# A helical minibinder against a Bacillaceae phosphoesterase

The starting design is a 68-residue minibinder that lays two helices across a Bacillaceae phosphoesterase, touching mostly loops.

Target sequence: MKILVLSDTHGWKEELVSFLNPLRSQVDLILHAGDSELAEDTNALMDVKTVAGNCDVFASFPSEEILDLGKHRIQLTHGHYEGVKSSLSELVRKAQDNGASIAIYGHTHIPKVQRVDNVITINPGSLRLPKGPFEGSYCMIELSEDKISIDYFTMNGSPIEELQARF

Starting binder: GEREERRRFVRLQLRYYRKDLRDWQIILEIIERAGGPNYEDNRRDAIDTIQRYKEDIVEFERRLRALQ

The two are predicted to dock like this:
């Protein structure tokens, strides 16, 4: 199973459509970790599971999604209520309470993969507003029976080798 | 070179962040005039968003000065 993950696109609409269209046929699922600043019924988020970030003030996206994908359970949240700019502790505790082994978040605009206790935490970064040192990014998660692969890419599809992770 | 590319990146981010800050200041004014359901939460979230953009801009300005 192949999952495209992005976050913090901050109002990109036509840019998001153009970005996603060639990728839609290559993936099984598309997740957006919040701060899209788009309406729930926009074409840009068609077939995209989206949660609300702190900038999604006029939309009714859920604050979190729990996804059961075979042997894996994924928590999707933006991370602003969990204080992810300071620590991943609350994000991880919440994932543990939900029985999730993968916690996807955004908010920081910094791409990062880190295992904390028994939870793999994944932030795809921001395509539009990266904070560096990497340029705008998204990631791909590949779930197989016993493996989890995370690969990061720039907007143009170039791999960001330093960020790749395997579990 | 490396230093000039870093300056270009930071200047581009400052341009984007400053634009979004101005946009969010307008959004806050709209929220305050319109009221409605969720006014308290929307207002708090907009104020927090504005503060975060201000802090990020200050940090990018610091990085730019360090690259001069």
């Amino acid at each position: 199973m192949k999952i495209l993950v992005l976050s913090d696109t901050h109002g990109w609409k036509e840019e998001l459509v153009s970005f996603l269209n060639p990728l839609r046929s290559q993936v099984d699922l598309i997740l957006h970790a919040g701060d899209s600043e788009l309406a729930e019924d926009t074409n840009a988020l068609m077939d995209v599971k989206t949660v609300a970030g702190n900038c999604d003030v006029f939309a009714s996206f859920p604050s979190e999604e729990i996804l059961d994908l075979g042997k894996h359970r994924i928590q999707l949240t933006h991370g602003h209520y969990e204080g992810v700019k300071s620590s991943l502790s609350e994000l991880v505790r919440k994932a543990q309470d939900n029985g999730a082994s993968i916690a996807i978040y955004g908010h920081t605009h910094i791409p990062k993969v880190q295992r904390v206790d028994n939870v793999i935490t994944i932030n795809p970064g921001s395509l539009r507003l990266p904070k560096g040192p990497f340029e705008g990014s998204y990631c791909m998660i590949e779930l197989s029976e016993d493996k989890i692969s995370i690969d990061y890419f720039t907007m143009n599809g170039s791999p960001i080798e330093e960020l790749q992770a395997r579990f | 070179g490396e230093r000039e590319e870093r300056r270009r990146f930071v200047r581009l981010q400052l341009r984007y962040y400053r634009k979004d800050l101005r946009d969010w200041q307008i959004i806050l004014e709209i929220i305050e005039r319109a009221g409605g359901p969720n006014y308290e939460d929307n207002r708090r979230d907009a104020i927090d968003t504005i503060q975060r953009y201000k802090e990020d801009i200050v940090e990018f300005e610091r990085r730019l000065r360090a690259l001069q």

The binder's first helix runs from the target's Arg128–Gly132 loop to a patch formed by Cys55, Val57 and Phe58. The second helix returns alongside it, passing target Lys85 and reaching Lys131.

All structures here are computed, so every effect on binding is a prediction and not a measurement. Each step makes one or two swaps in the current lead, the best binder so far, and is judged against it. Swaps carry forward only where stated.

## Charged positions on the two helices

Q: Choose one label for Arg52Asp: beneficial, detrimental, or neutral.

A: Beneficial, by a large predicted margin. On the second helix, Arg52 holds a positive charge near target Lys85, which is also positive. Aspartate forms a salt bridge with that lysine, apparently turning repulsion into attraction. This variant becomes the current lead.

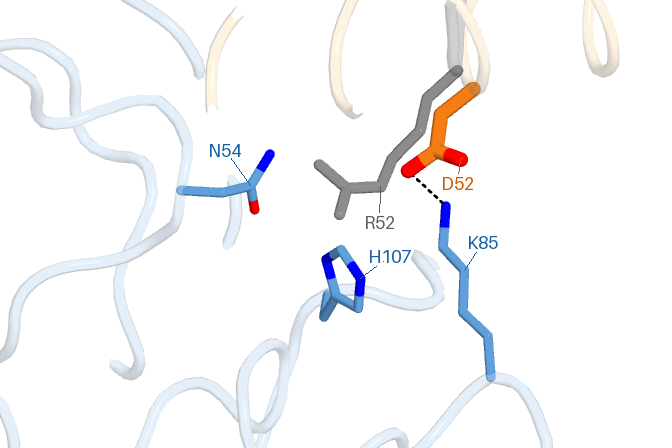
Arg52Asp, with the old side chain gray, the new one orange, and target Asn54, Lys85 and His107 blue. Here and below, any dashes link polar atoms that lie close in one sampled model; the description keeps to bonds found in a majority of the models.

Q: What happens to affinity when Glu5Arg is introduced?

A: Predicted affinity holds steady. Neither residue makes a lasting target contact from this spot early in the first helix, which probably explains why reversing the charge matters little.

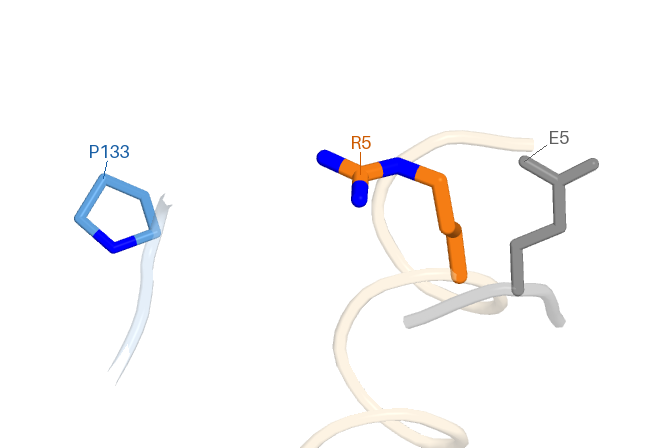
Glu5Arg, shown with target Pro133.

## Around the target's Cys55–Phe58 patch

Q: Quick sanity check on Ile31Arg with Asp56Ala: gain, loss, or wash?

A: A large predicted loss. In the current lead, Ile31 rests against target Phe58 and Asp56 forms a salt bridge with target Lys131. With a charge at the first site and none at the second, the binder cannot be placed reliably. Either swap could be responsible.

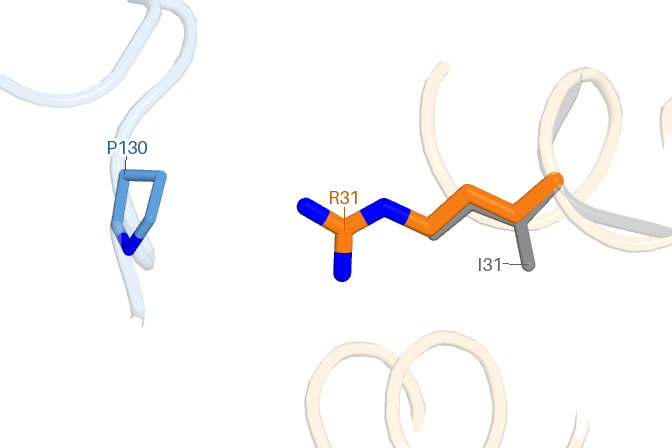
Ile31Arg with target Pro130, the old binder overlaid on the new pose.

Q: Would Trp24Ile likely compromise the binder's hold on the target?

A: Yes, the modelled hold suffers badly. Trp24 reaches from the first helix to cover target Cys55 and Val57, and with isoleucine no dependable binding arrangement emerges. A small branched side chain probably cannot replace the broad ring.

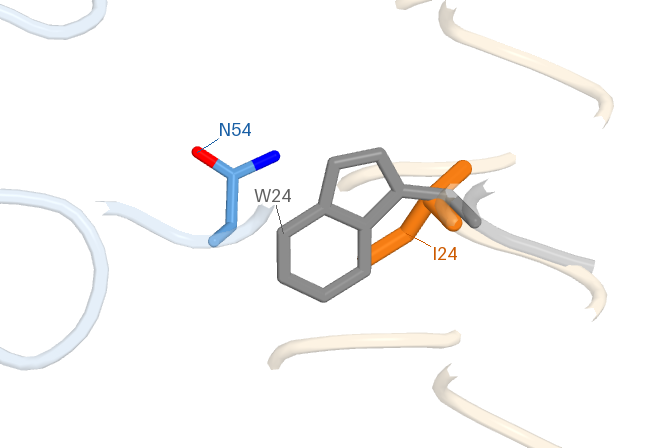
Trp24Ile with target Asn54, the old binder overlaid on the new pose.

## Along the second helix

Q: Asp41Glu: good idea or bad idea for binding?

A: Neither, really, as predicted binding holds steady. Asp41 has no consistent partner, while the longer glutamate reaches target Tyr81 for a hydrogen bond. That bond may barely repay the cost of displacing water.

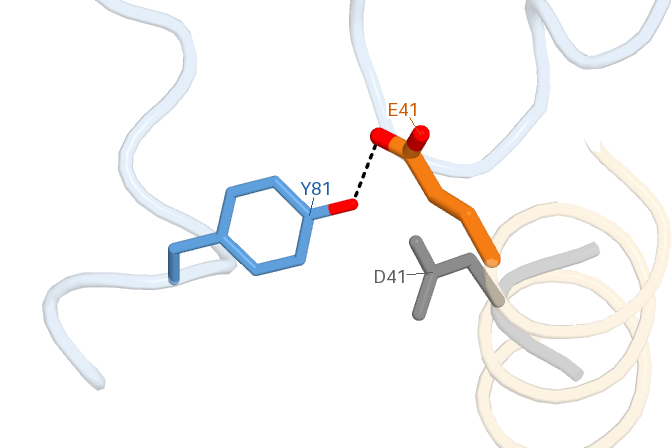
Asp41Glu, shown with target Tyr81.

Q: Is Tyr53Met deleterious to binding?

A: Yes, strongly so in the prediction. Tyr53 hydrogen-bonds to target His10 in the current lead, whereas methionine finds no stable contact. This step alone cannot say whether losing tyrosine or adding methionine does the harm.

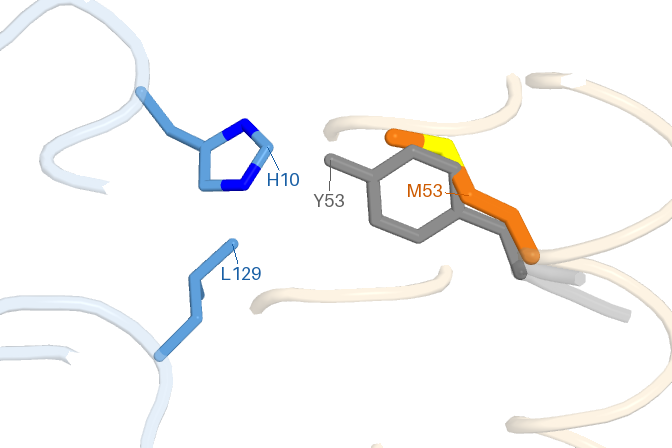
Tyr53Met, shown with target His10 and Leu129.

Q: Which label fits Asp45Ile: beneficial, detrimental, or neutral?

A: Neutral, by prediction. The binder trades a hydrogen bond to target Tyr81 for nonpolar contact with Val57. Farther away, it gains contacts with target Arg128 and Glu37 and loses some with Lys131, Gly132 and His109. The changes may cancel.

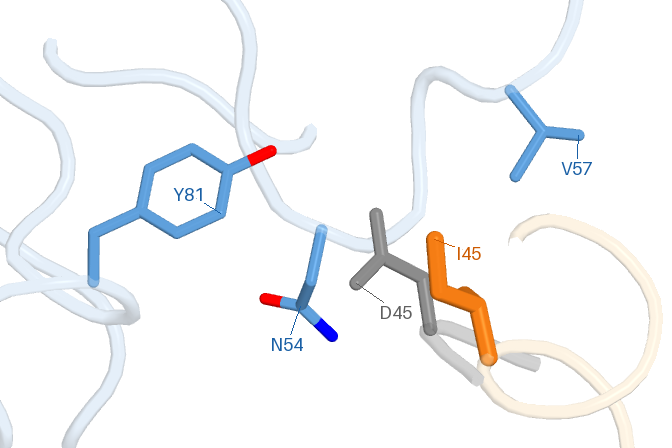
Asp45Ile, shown with target Asn54, Val57 and Tyr81.

## Facing the target's Arg128–Gly132 loop

Q: What happens to affinity with Phe9Ala?

A: Predicted affinity falls sharply. The Phe9 ring lies against target Pro130, Lys131 and Gly132, and alanine seems too short to reach them. Binder Tyr17 also loses its hydrogen bonds, suggesting that the ring helps seat this part of the first helix.

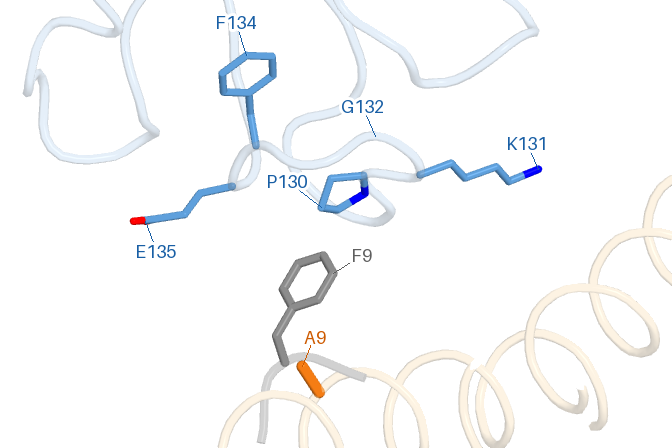
Phe9Ala, shown with target Pro130, Lys131, Gly132, Phe134 and Glu135.

Q: Asp20Glu plus Asn42Tyr: gain, loss, or wash?

A: A predicted wash. Asp20's salt bridge with target Arg128 disappears, and Glu20 sits near the target's negative Glu37. Meanwhile Tyr42 keeps the contact with target Val57 and adds Phe58. Better packing may offset poorer charge pairing, but neither swap is tested alone.

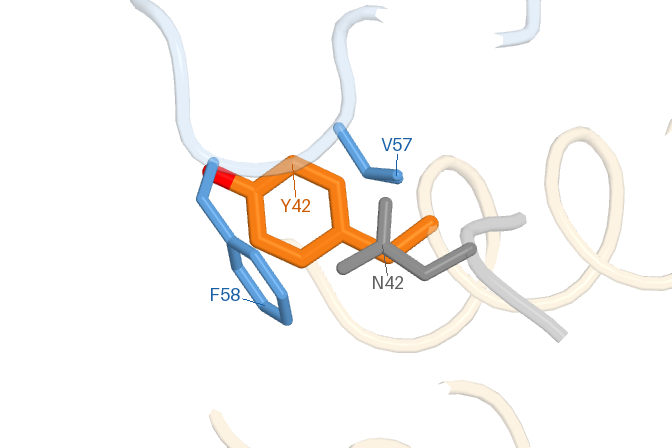
Asn42Tyr, shown with target Val57 and Phe58.

Q: Would Tyr17Ile likely compromise the binder's hold?

A: Yes, a much weaker hold is expected. Tyr17 leans on target Leu129 and hydrogen-bonds to its backbone and to target His109. Isoleucine's side chain cannot make such bonds, and the binder's placement becomes uncertain.

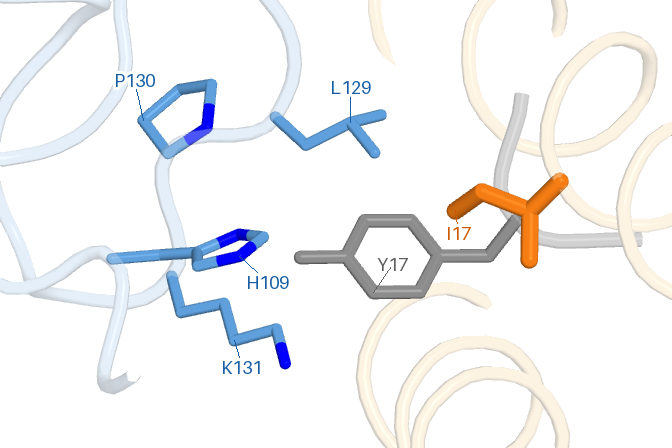
Tyr17Ile, shown with target His109, Leu129, Pro130 and Lys131.

Q: And Tyr17Leu: good idea or bad idea?

A: Bad idea; predicted binding drops steeply. Again the model settles on no trustworthy pose. Leucine suits helices better than isoleucine, so the shared problem is more likely lost reach and hydrogen bonding.

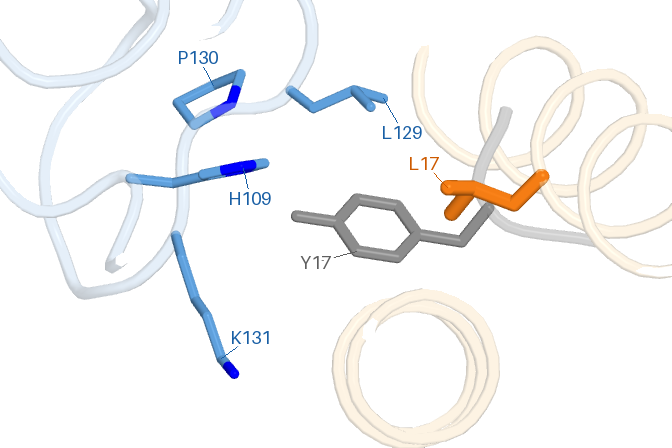
Tyr17Leu, shown with target His109, Leu129, Pro130 and Lys131.

## The middle of the interface and its flank

Q: Is Trp24Tyr with Thr49Val deleterious to binding?

A: Yes, the computed penalty is large. Tyr24 still touches target Val57, but a backbone hydrogen bond replaces the packing on Cys55. Val49 touches target Asn54 and Cys55 but lacks the hydroxyl that bonded to Asn54. Either the smaller ring or the missing hydroxyl could matter.

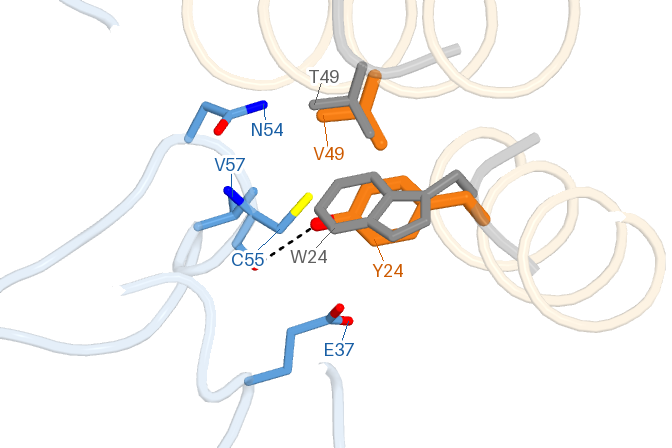
Trp24Tyr and Thr49Val, shown with target Glu37, Asn54, Cys55 and Val57.

Q: Choose one label for Tyr53Ala: beneficial, detrimental, or neutral.

A: Neutral in the prediction. Alanine gives up the bond to target His10 and makes no lasting contact, so that bond appears dispensable. Methionine presumably brings a cost of its own, which the contacts do not explain.

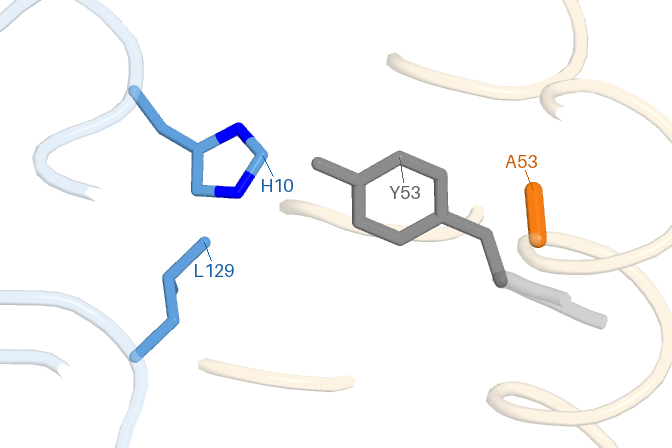
Tyr53Ala, shown with target His10 and Leu129.

Q: What happens to affinity when Tyr53Met and Phe60Tyr come together?

A: Predicted affinity falls a long way. In the current lead, Tyr53 bonds to target His10 and Phe60 lies against target Lys131; the variant has no reliable pose. Methionine is already damaging alone, so the effect of Phe60Tyr stays unknown.

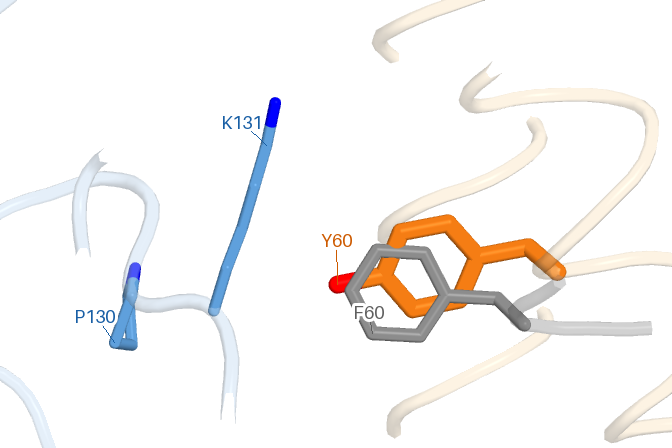
Phe60Tyr, shown with target Pro130 and Lys131.

Q: Quick check on Gln13Ile with Arg63Tyr: gain, loss, or wash?

A: A heavy predicted loss. Ile13 touches target Pro130 as glutamine does, but Tyr63 loses arginine's hydrogen bond to the target's Lys131 backbone. Binder Phe9 also slips off part of that loop. Removing long hydrogen-bond donors may hurt here, though the two effects cannot be separated.

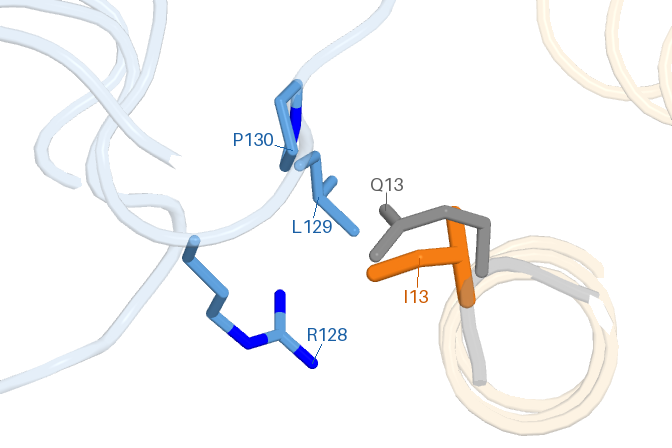
Gln13Ile, shown with target Arg128, Leu129 and Pro130.

## Near target Asn54, Tyr81 and Leu129

Q: Would Asp45Asn likely compromise the binder's hold?

A: Unlikely; the hold is predicted to tighten. Residue 45 leaves its hydrogen bond with target Tyr81 and settles against target Asn54. Binder Gln13 and Tyr16 engage target Arg128, and Trp24 bonds to target Glu37. Those distant shifts also accompany Asp45Ile, so the advantage more plausibly comes from an uncharged amide suiting its polar neighbor. This variant becomes the current lead.

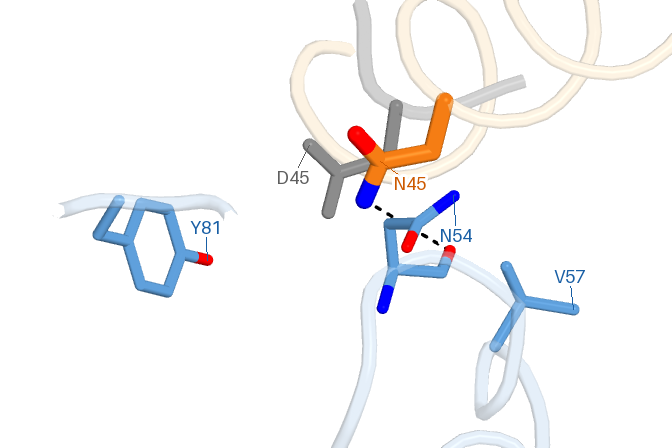
Asp45Asn, shown with target Asn54, Val57 and Tyr81.

Q: Gln13Trp with Tyr53Phe: good idea or bad idea?

A: Bad idea; predicted binding drops. Trp13 stays on target Pro130 but loses glutamine's bond to the Arg128 backbone. Phe53, lacking a hydroxyl, exchanges the bond to target His10 for contact with Leu129. Binder Lys19 and Asp20 also end up near like charges on the target. Neither swap can be singled out.

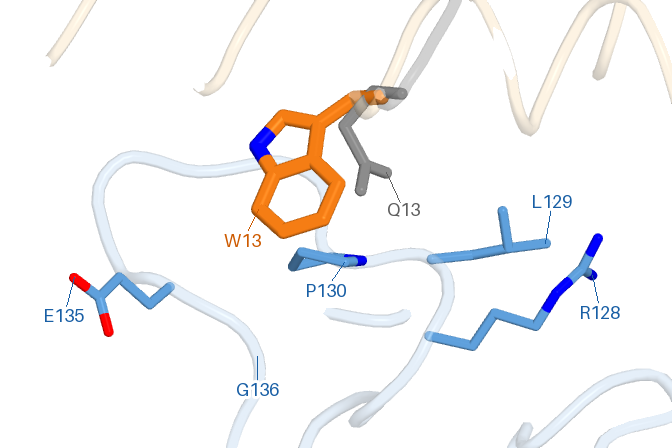
Gln13Trp, shown with target Arg128, Leu129, Pro130, Glu135 and Gly136.

Q: Is Tyr17Arg with Asp41Glu deleterious to binding?

A: No, it is predicted to be advantageous. In the current lead, Tyr17 only rests on target Leu129. Arginine keeps that contact and hydrogen-bonds to the backbone of target Leu129 and Pro130. Glu41 retains the bond that Asp41 now makes to target Tyr81 and also presses against it. Asp41Glu alone is neutral on an earlier lead, which points toward arginine without proving it. Both swaps are kept.

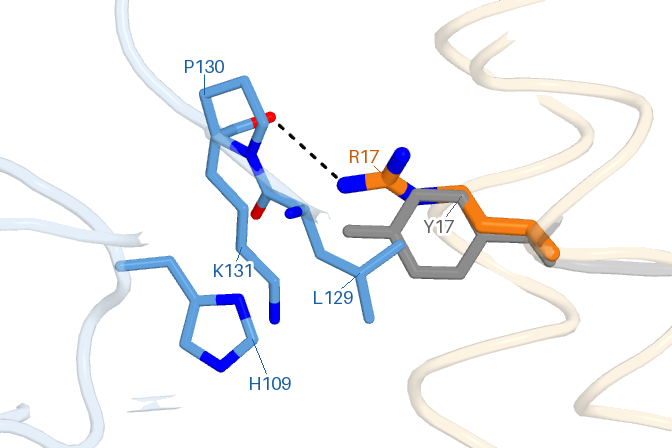
Tyr17Arg, shown with target His109, Leu129, Pro130 and Lys131.

## The whole interface

The best design overall carries Tyr17Arg, Asp41Glu, Asp45Asn and Arg52Asp, and is predicted to bind far better than the start.

Final binder: GEREERRRFVRLQLRYRRKDLRDWQIILEIIERAGGPNYEENRRNAIDTIQDYKEDIVEFERRLRALQ

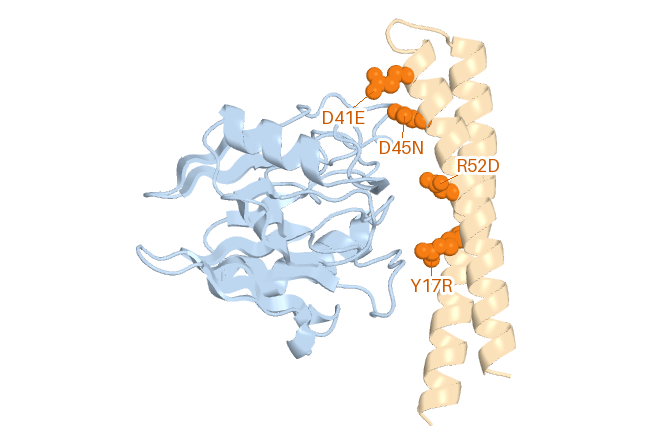
The final complex, with the target pale blue, the binder pale orange, and side chains that differ from the start as orange spheres.

The predictions most clearly favor an acidic residue at binder position 52, opposite target Lys85. They also favor large rings at two sites: Phe9 against target Pro130, and Trp24 over target Cys55 and Val57. Binder position 17 appears to need a long hydrogen-bond donor that can reach the target's loop backbone, while position 45 does best with a neutral amide beside target Asn54.

Paired swaps give weaker grounds for keeping binder Gln13, Ile31, Thr49, Asp56 and Arg63. Position 5 tolerates either charge, 41 either acid, and 53 tyrosine or alanine. The predictions argue against a positive charge facing target Lys85, smaller side chains at binder positions 9 and 24, branched aliphatic residues at 17, and methionine at 53.